Side-chain changes in an antibody against a Pseudomonas P47K protein

Our target was the cobalamin synthesis protein/P47K protein from Pseudomonas, possibly one domain of it: MGWRWHPSQQFDLQRVLHWLEGMAWRRAKVVIHSEGGWYSGNVLEGAPLAWQISEWRQDSRLELIFSAPHDVDTLQAQMAGCLA

The starting antibody Fv, numbered sequentially along each chain, was: VH: EVQLVQSGAEVKKPGASVKVSCKASGYTSPYAAFHWVRQAPGQGLEWMGRIRHDDSGTNYAQKFQGRVTMTRDTSISTAYMELSRLRSDDTAVYYCARYSPHYWGQGTLVTVSS VL: QSVLTQPPSVSEAPRQRVTISCSGSSSFNGNTLLHWYQQLPGKAPKLLIYYNGHRPAGVSDRFSGSKSGTSASLAISGLQSEDEADYYCAAVDLSLQAWVFGGGTKLTVL

Backbone model:
Amino acid sequence: MGWRWHPSQQFDLQRVLHWLEGMAWRRAKVVIHSEGGWYSGNVLEGAPLAWQISEWRQDSRLELIFSAPHDVDTLQAQMAGCLA
Amino acid sequence: EVQLVQSGAEVKKPGASVKVSCKASGYTSPYAAFHWVRQAPGQGLEWMGRIRHDDSGTNYAQKFQGRVTMTRDTSISTAYMELSRLRSDDTAVYYCARYSPHYWGQGTLVTVSS
Amino acid sequence: QSVLTQPPSVSEAPRQRVTISCSGSSSFNGNTLLHWYQQLPGKAPKLLIYYNGHRPAGVSDRFSGSKSGTSASLAISGLQSEDEADYYCAAVDLSLQAWVFGGGTKLTVL
Repeated sequence: MGWRWHPSQQFDLQRVLHWLEGMAWRRAKVVIHSEGGWYSGNVLEGAPLAWQISEWRQDSRLELIFSAPHDVDTLQAQMAGCLA
Repeated sequence: EVQLVQSGAEVKKPGASVKVSCKASGYTSPYAAFHWVRQAPGQGLEWMGRIRHDDSGTNYAQKFQGRVTMTRDTSISTAYMELSRLRSDDTAVYYCARYSPHYWGQGTLVTVSS
Repeated sequence: QSVLTQPPSVSEAPRQRVTISCSGSSSFNGNTLLHWYQQLPGKAPKLLIYYNGHRPAGVSDRFSGSKSGTSASLAISGLQSEDEADYYCAAVDLSLQAWVFGGGTKLTVL
């Protein structure tokens, strides 16, 4: 599943990180624009989500892979709730 | 608020095992990882490992490989850390933590003495 | 081996400003995210700063973080006696998939 947000939209960093860390994704590839900067996260199987400073500026984006089915509309609403 | 409540202090002899529990409550996900961090008296913080909700998500610090086992029971929002073949330098306060870690338990003192 | 190095202690007078340094070994780089924890005597650690410079909700703006390359600083302004604590920097070593804590810095407010 994948989503994109316009670069002018900023996430509340603490809220989006709390949301991502509380999810049952198996793989994640993420770029987040927050008030304090742009961060990228990519998970290798069995590893913590490895966050770094990102040079990407085009959009915020999420690609999530789950082991079991998930409701796309619920995930989108939850992520939109993390916007600042 | 997320709250983490740990089991009480323990006194063990060298060679024994200890199992510490950590119960999560409040606004928290059943999927968030539990971290374990210890602190010997007068020393700094030492990360021991982490357990995720899935079977591929357990990761132990190299120092503790072969002696530590981390488990969890999602139905009661509880994580466990078991340390075996205890020795005197395992005397420490053992903390559980969640969310990167952001939320910390109160700590559990484990004393290993003969 | 991944190491975060901190001074063992710092001190400063009330209402003044202090900085605590943290430098990473070569396994860390300029994109590494550093975090800071405060530990009051007899208490669990508390997250003060994450991702180099972000404050969690409820943390005073007297605390600020910055990073340049693999070197980071925690600044505390308007020092108060309740700021006396141990302070730890932390980061993830991506090659070991492990959290690393600095050795800690004891702050004394004189």

All structures and binding changes here were computed, not observed in experiments.

We began with VH R52Y and D55P plus VL Q97R, and the predicted effect was strongly negative. In CDR-H2, VH Arg52 had hydrogen-bonded to the target's Trp25 backbone, while VL Gln97 had rested on target Ala47. The variant had no reliable pose, leaving the cause unclear.

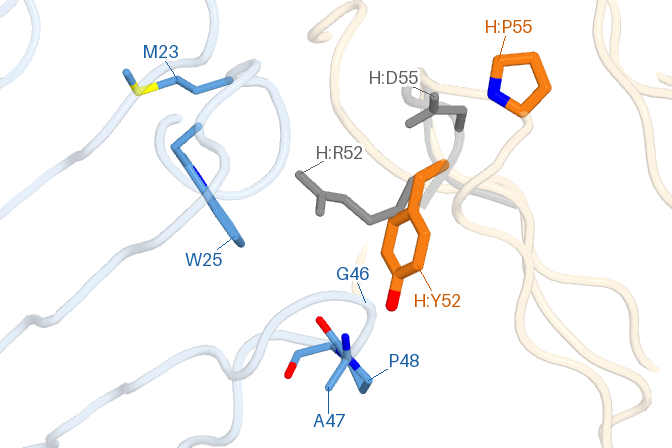
VH R52Y and D55P near target Met23, Trp25 and Gly46, with old side chains gray, new ones orange and target residues blue. The close-ups each come from a single predicted structure, whose polar contacts are dashed; the text goes by what most predictions agree on, which may be fewer bonds.

Step two introduced VH G57L and H102F, and computed binding went up. Leucine gave CDR-H2 a side chain to lay against target Glu45, whereas VH Phe102 made no lasting contact. The pose also shifted, bringing VH His35 into a hydrogen bond with target Glu21, so leucine could not take sole credit. This became the baseline.

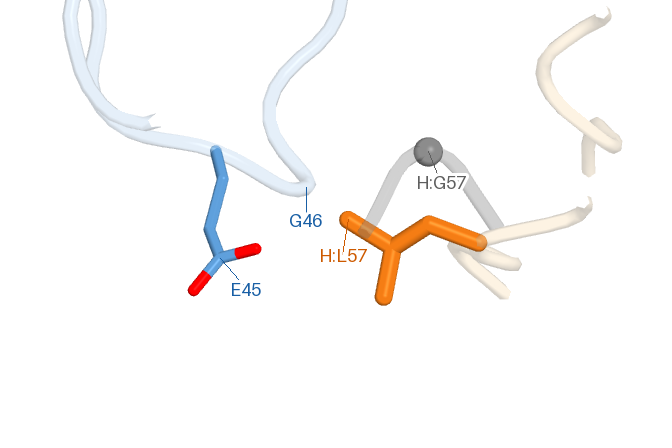
VH G57L beside target Glu45 and Gly46.

Next came VH D54F and Y99F with VL N31Q, predicted to be very harmful. VH Asp54 had fitted against the target's Gly22–Ala24 loop with two hydrogen bonds; phenylalanine kept only a contact with Ala24, perhaps being too bulky. VH Phe99 lost tyrosine's contact with target His18, while VL Gln31 preserved a backbone bond to target Ile53.

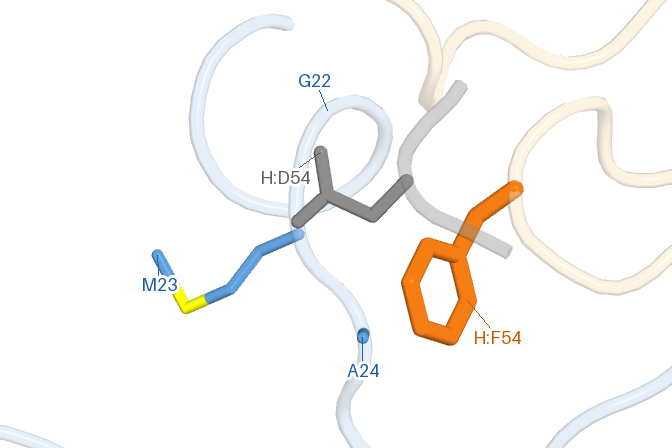
VH D54F with target Gly22, Met23 and Ala24.

With VH R52Y and P101L plus VL N31G, computed binding fell sharply. In this baseline, VH Arg52 bonded to the target's Met23 and Trp25 backbones and formed a salt bridge with Glu45. Tyrosine, uncharged and less flexible, merely grazed target Gly46. VL Gly31 also had no side chain to rest on target Ile53.

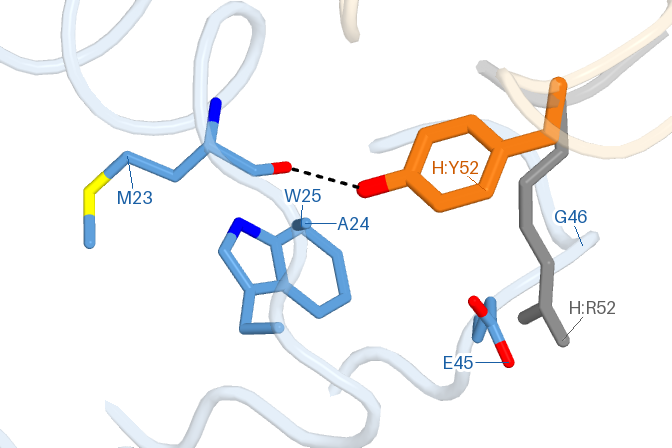
VH R52Y near target Met23, Trp25, Glu45 and Gly46.

Step five paired VH R52N with S100R, and the predicted effect was heavily negative. The short asparagine reproduced none of Arg52's bonds. In CDR-H3, VH Arg100 lay against target Leu17 and Glu21, but formed no salt bridge, and the pose moved.

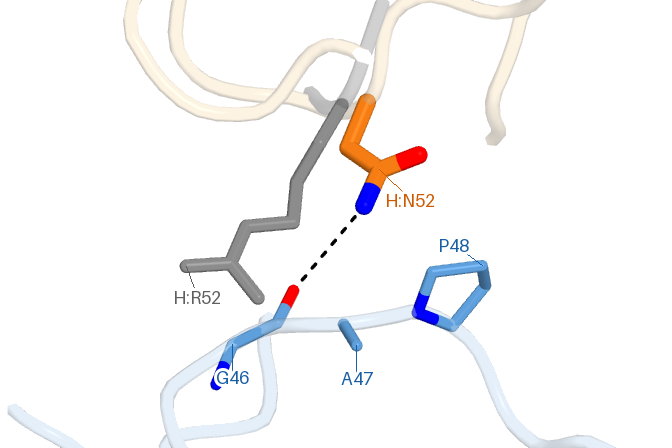
VH R52N near target Gly46, Ala47 and Pro48.

VH Y31F with VL G30M and L33Y was predicted to be severely harmful. The first substitution removed a hydroxyl from a residue that had hydrogen-bonded to target Gln78. The others enlarged CDR-L1, where VL Leu33 already met target Tyr39, Trp51 and Ile53. Crowding was possible, but no dependable pose emerged to show it.

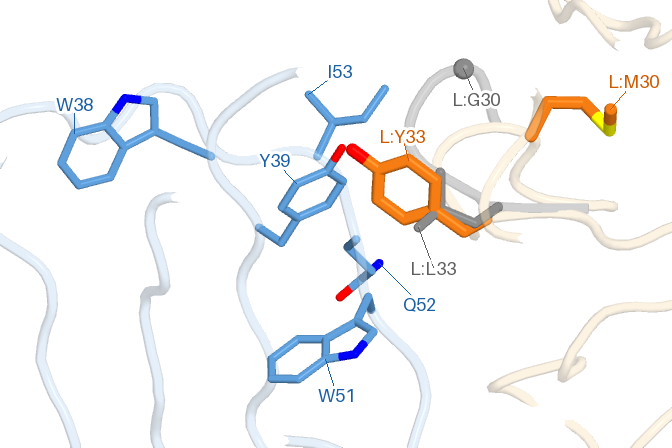
VL L33Y and G30M near target Tyr39, Trp51 and Ile53.

For VL N29D and N31K, computed binding went down. VL Lys31 held the backbone bond to target Ile53 but lost asparagine's packing there, and VL Asp29 gave up a faint touch on target Gln52. Neither new charge found a partner.

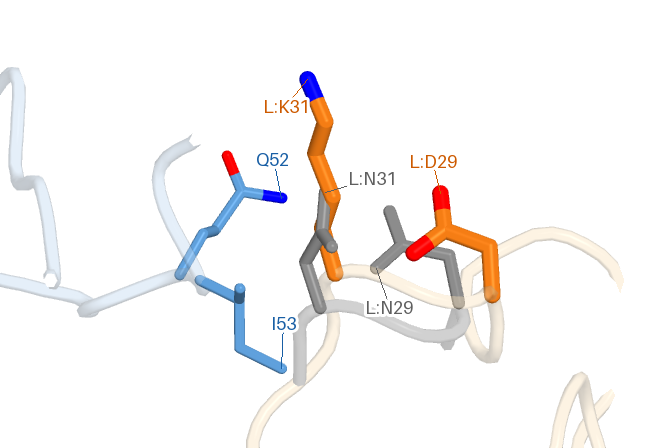
VL N31K and N29D beside target Gln52 and Ile53.

Step eight combined VH R52I and D54F, with a large negative predicted effect. Two polar residues that had bonded to the target's Gly22–Trp25 stretch became hydrophobic. Losing both anchors plausibly mattered, though the variant could not be placed with confidence.

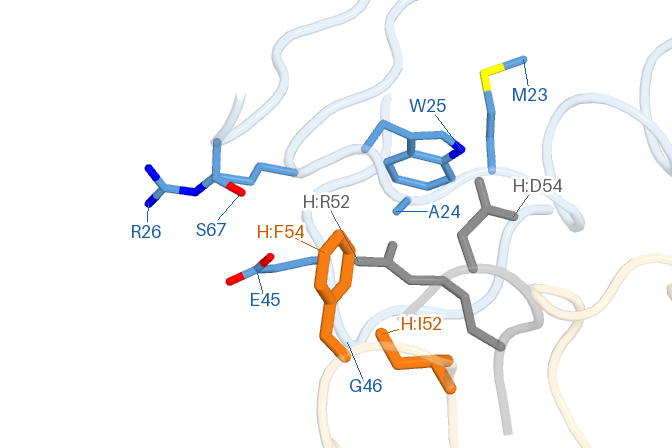
VH R52I and D54F near target Met23, Ala24, Trp25 and Glu45.

VL N31K, L33P and G53I were together predicted to be helpful. VL Lys31 kept the backbone bond and now leaned on target Gln52. Compact VL Pro33 sat against target Trp51 and Gln52, releasing Tyr39 and Ile53. In CDR-L2, VL Ile53 reached target Gly36, where glycine had offered no steady contact. The pose shifted again, and all three entered the baseline. Since N31K had also appeared in a setback, its value probably depended on its neighbors.

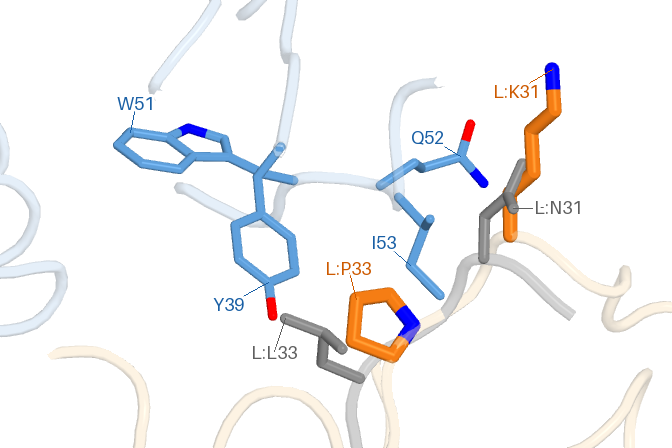
VL L33P and N31K with target Tyr39, Trp51, Gln52 and Ile53.

Computed binding rose with VH R52Q and D55P plus VL N29D. By then, VH Arg52 retained only its bond to target Met23, which may have made it cheaper to replace. Glutamine settled against target Gly46. VH Pro55 and VL Asp29 added no direct contacts, but VH Phe102 now met Gln14 and His18 on the target's helix. All three substitutions were carried forward, their individual shares unresolved.

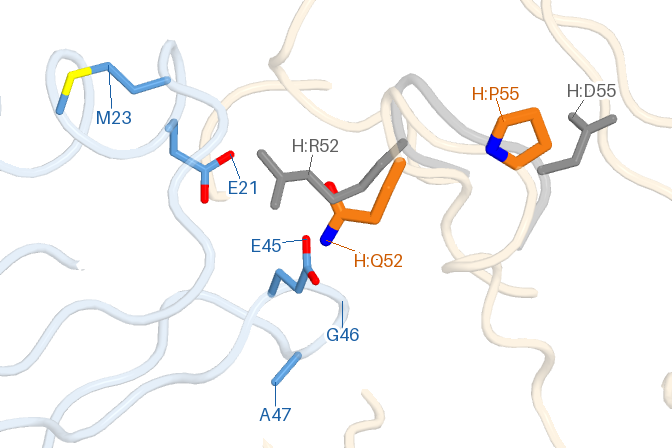
VH R52Q and D55P near target Met23, Glu45 and Gly46.

Step eleven made VH R50F and F102L with VL Y51F, and the predicted effect was negative. VH Phe50 covered target Gly46–Pro48 but lacked arginine's hydrogen bond to the Gly46 backbone. VH Leu102 scarcely reached the helix. VL Phe51 kept tyrosine's hydrophobic contacts yet lost its bonds to target Tyr39 and Trp51, suggesting that packing alone was not enough.

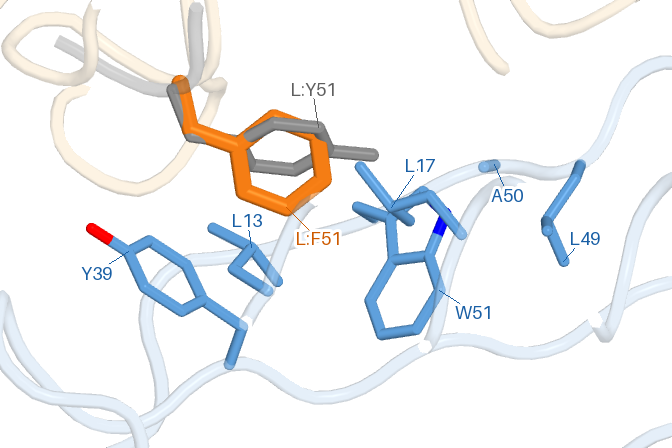
VL Y51F among target Leu13, Leu17, Tyr39 and Trp51.

VH S29H, L57F and Y103K were predicted to be harmful. VH His29 traded serine's bond to target Gly22 for one to His18, and VH Phe57 touched the same residues as leucine. The likelier cost lay in CDR-H3: VH Lys103 lost tyrosine's packing and hydrogen bond with target His18, and neighboring VH Phe102 left the helix too.

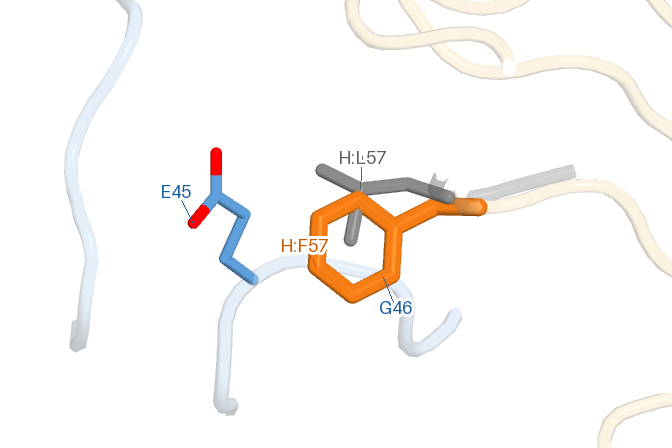
VH L57F beside target Glu45 and Gly46.

Then came VH R50Y and Y99S with VL Y51L, and computed binding dropped steeply. VH Tyr50 preserved arginine's contacts. Small VH Ser99 bonded to target Glu21 but no longer covered it or His18, while VL Leu51 lost target Leu17 and the bond to Trp51. Removing two aromatic rings probably left the helix poorly covered.

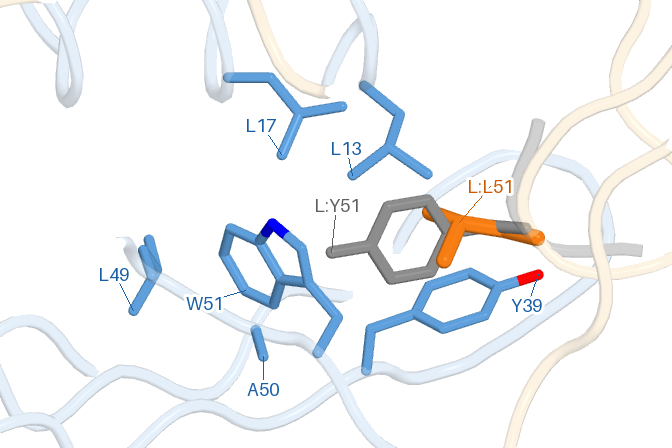
VL Y51L among target Leu13, Leu17, Tyr39 and Trp51.

For VH Y31E and VL Y51H, the predicted effect was strongly negative. Glutamate put a charge where a ring had lain over target Gly22–Ala24, and histidine offered a smaller, more polar ring to the hydrophobic patch around target Leu13 and Trp51. Either could have hurt; no trustworthy pose was obtained.

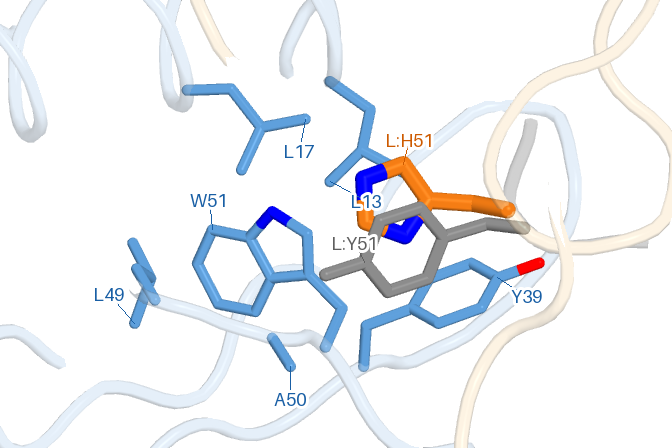
VL Y51H near target Leu13, Leu17, Tyr39 and Trp51.

Step fifteen, VL P33Y with L94N, was predicted to be very harmful. VL Tyr33 touched more of the target than proline had, adding Tyr39 and Ile53, but VL Tyr51 and Ala57 each lost a backbone bond. The larger ring may have disturbed CDR-L2. Meanwhile, VL Asn94 only brushed target Gln52, where leucine had packed.

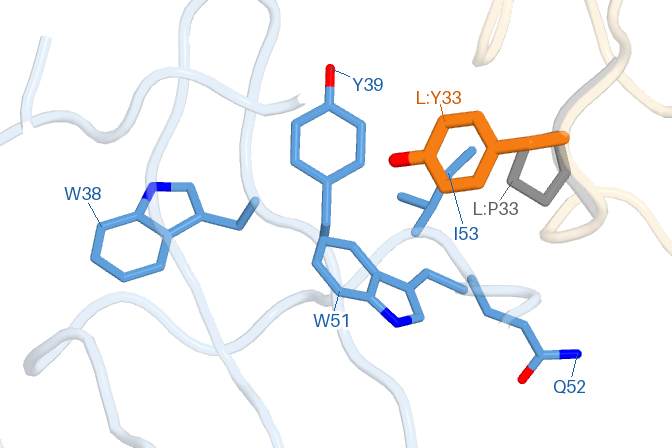
VL P33Y with target Tyr39, Trp51, Gln52 and Ile53.

With VH S100V and F102I plus VL L94I, computed binding went down. VH Val100 gained target Leu17, and VL Ile94 kept Gln52. However, VH Ile102 lost phenylalanine's contact with target His18, and the bond from VH Tyr103 to that histidine disappeared, again suggesting a preference for a ring at VH 102.

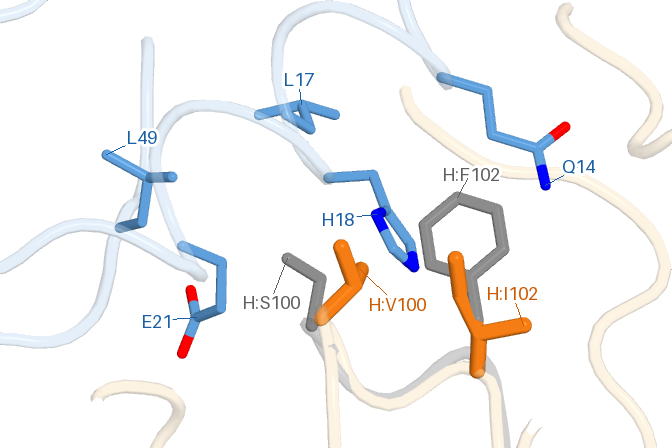
VH F102I and S100V near target Gln14, Leu17 and His18.

The best design was therefore the baseline from step ten, with a confidently modelled interface and far better predicted binding than the start. It carried VH R52Q, D55P, G57L and H102F, and VL N29D, N31K, L33P and G53I: VH: EVQLVQSGAEVKKPGASVKVSCKASGYTSPYAAFHWVRQAPGQGLEWMGRIQHDPSLTNYAQKFQGRVTMTRDTSISTAYMELSRLRSDDTAVYYCARYSPFYWGQGTLVTVSS VL: QSVLTQPPSVSEAPRQRVTISCSGSSSFDGKTPLHWYQQLPGKAPKLLIYYNIHRPAGVSDRFSGSKSGTSASLAISGLQSEDEADYYCAAVDLSLQAWVFGGGTKLTVL

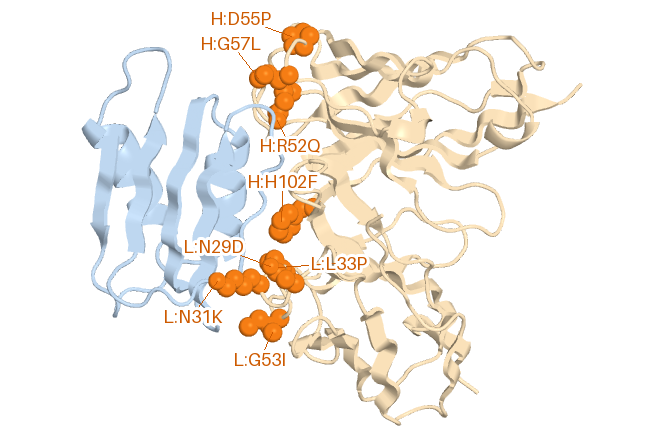
The final complex, with the target pale blue, the antibody pale orange and side chains that differ from the start as orange spheres.

So what did this target want? Every step changed several residues, so the lessons remained inferences. The predictions favored aromatic cover for its Leu13–Gly22 helix, from VH Tyr99, Phe102 and Tyr103 and VL Tyr50. They favored tyrosine at VL 51, which both packed into the target's Leu13, Leu17, Tyr39 and Trp51 patch and hydrogen-bonded there, and at VH 31, over target Gly22–Ala24.

Around the target's Glu45–Pro48 loop, they favored a hydrogen-bond donor at VH 50, leucine at VH 57 and a long, flexible polar residue at VH 52, arginine or glutamine depending on the pose. Along target Trp51–Ile53, they favored a backbone bond from VL 31, compact proline at VL 33 and leucine at VL 94, with VL Ile53 reaching target Gly36 nearby.

The predictions disfavored designs with tyrosine at VL 33, phenylalanine at VH 54, or short, aromatic or hydrophobic residues at VH 52, as well as those that stripped rings from the helix. Extra contacts at one position often came with lost hydrogen bonds at another.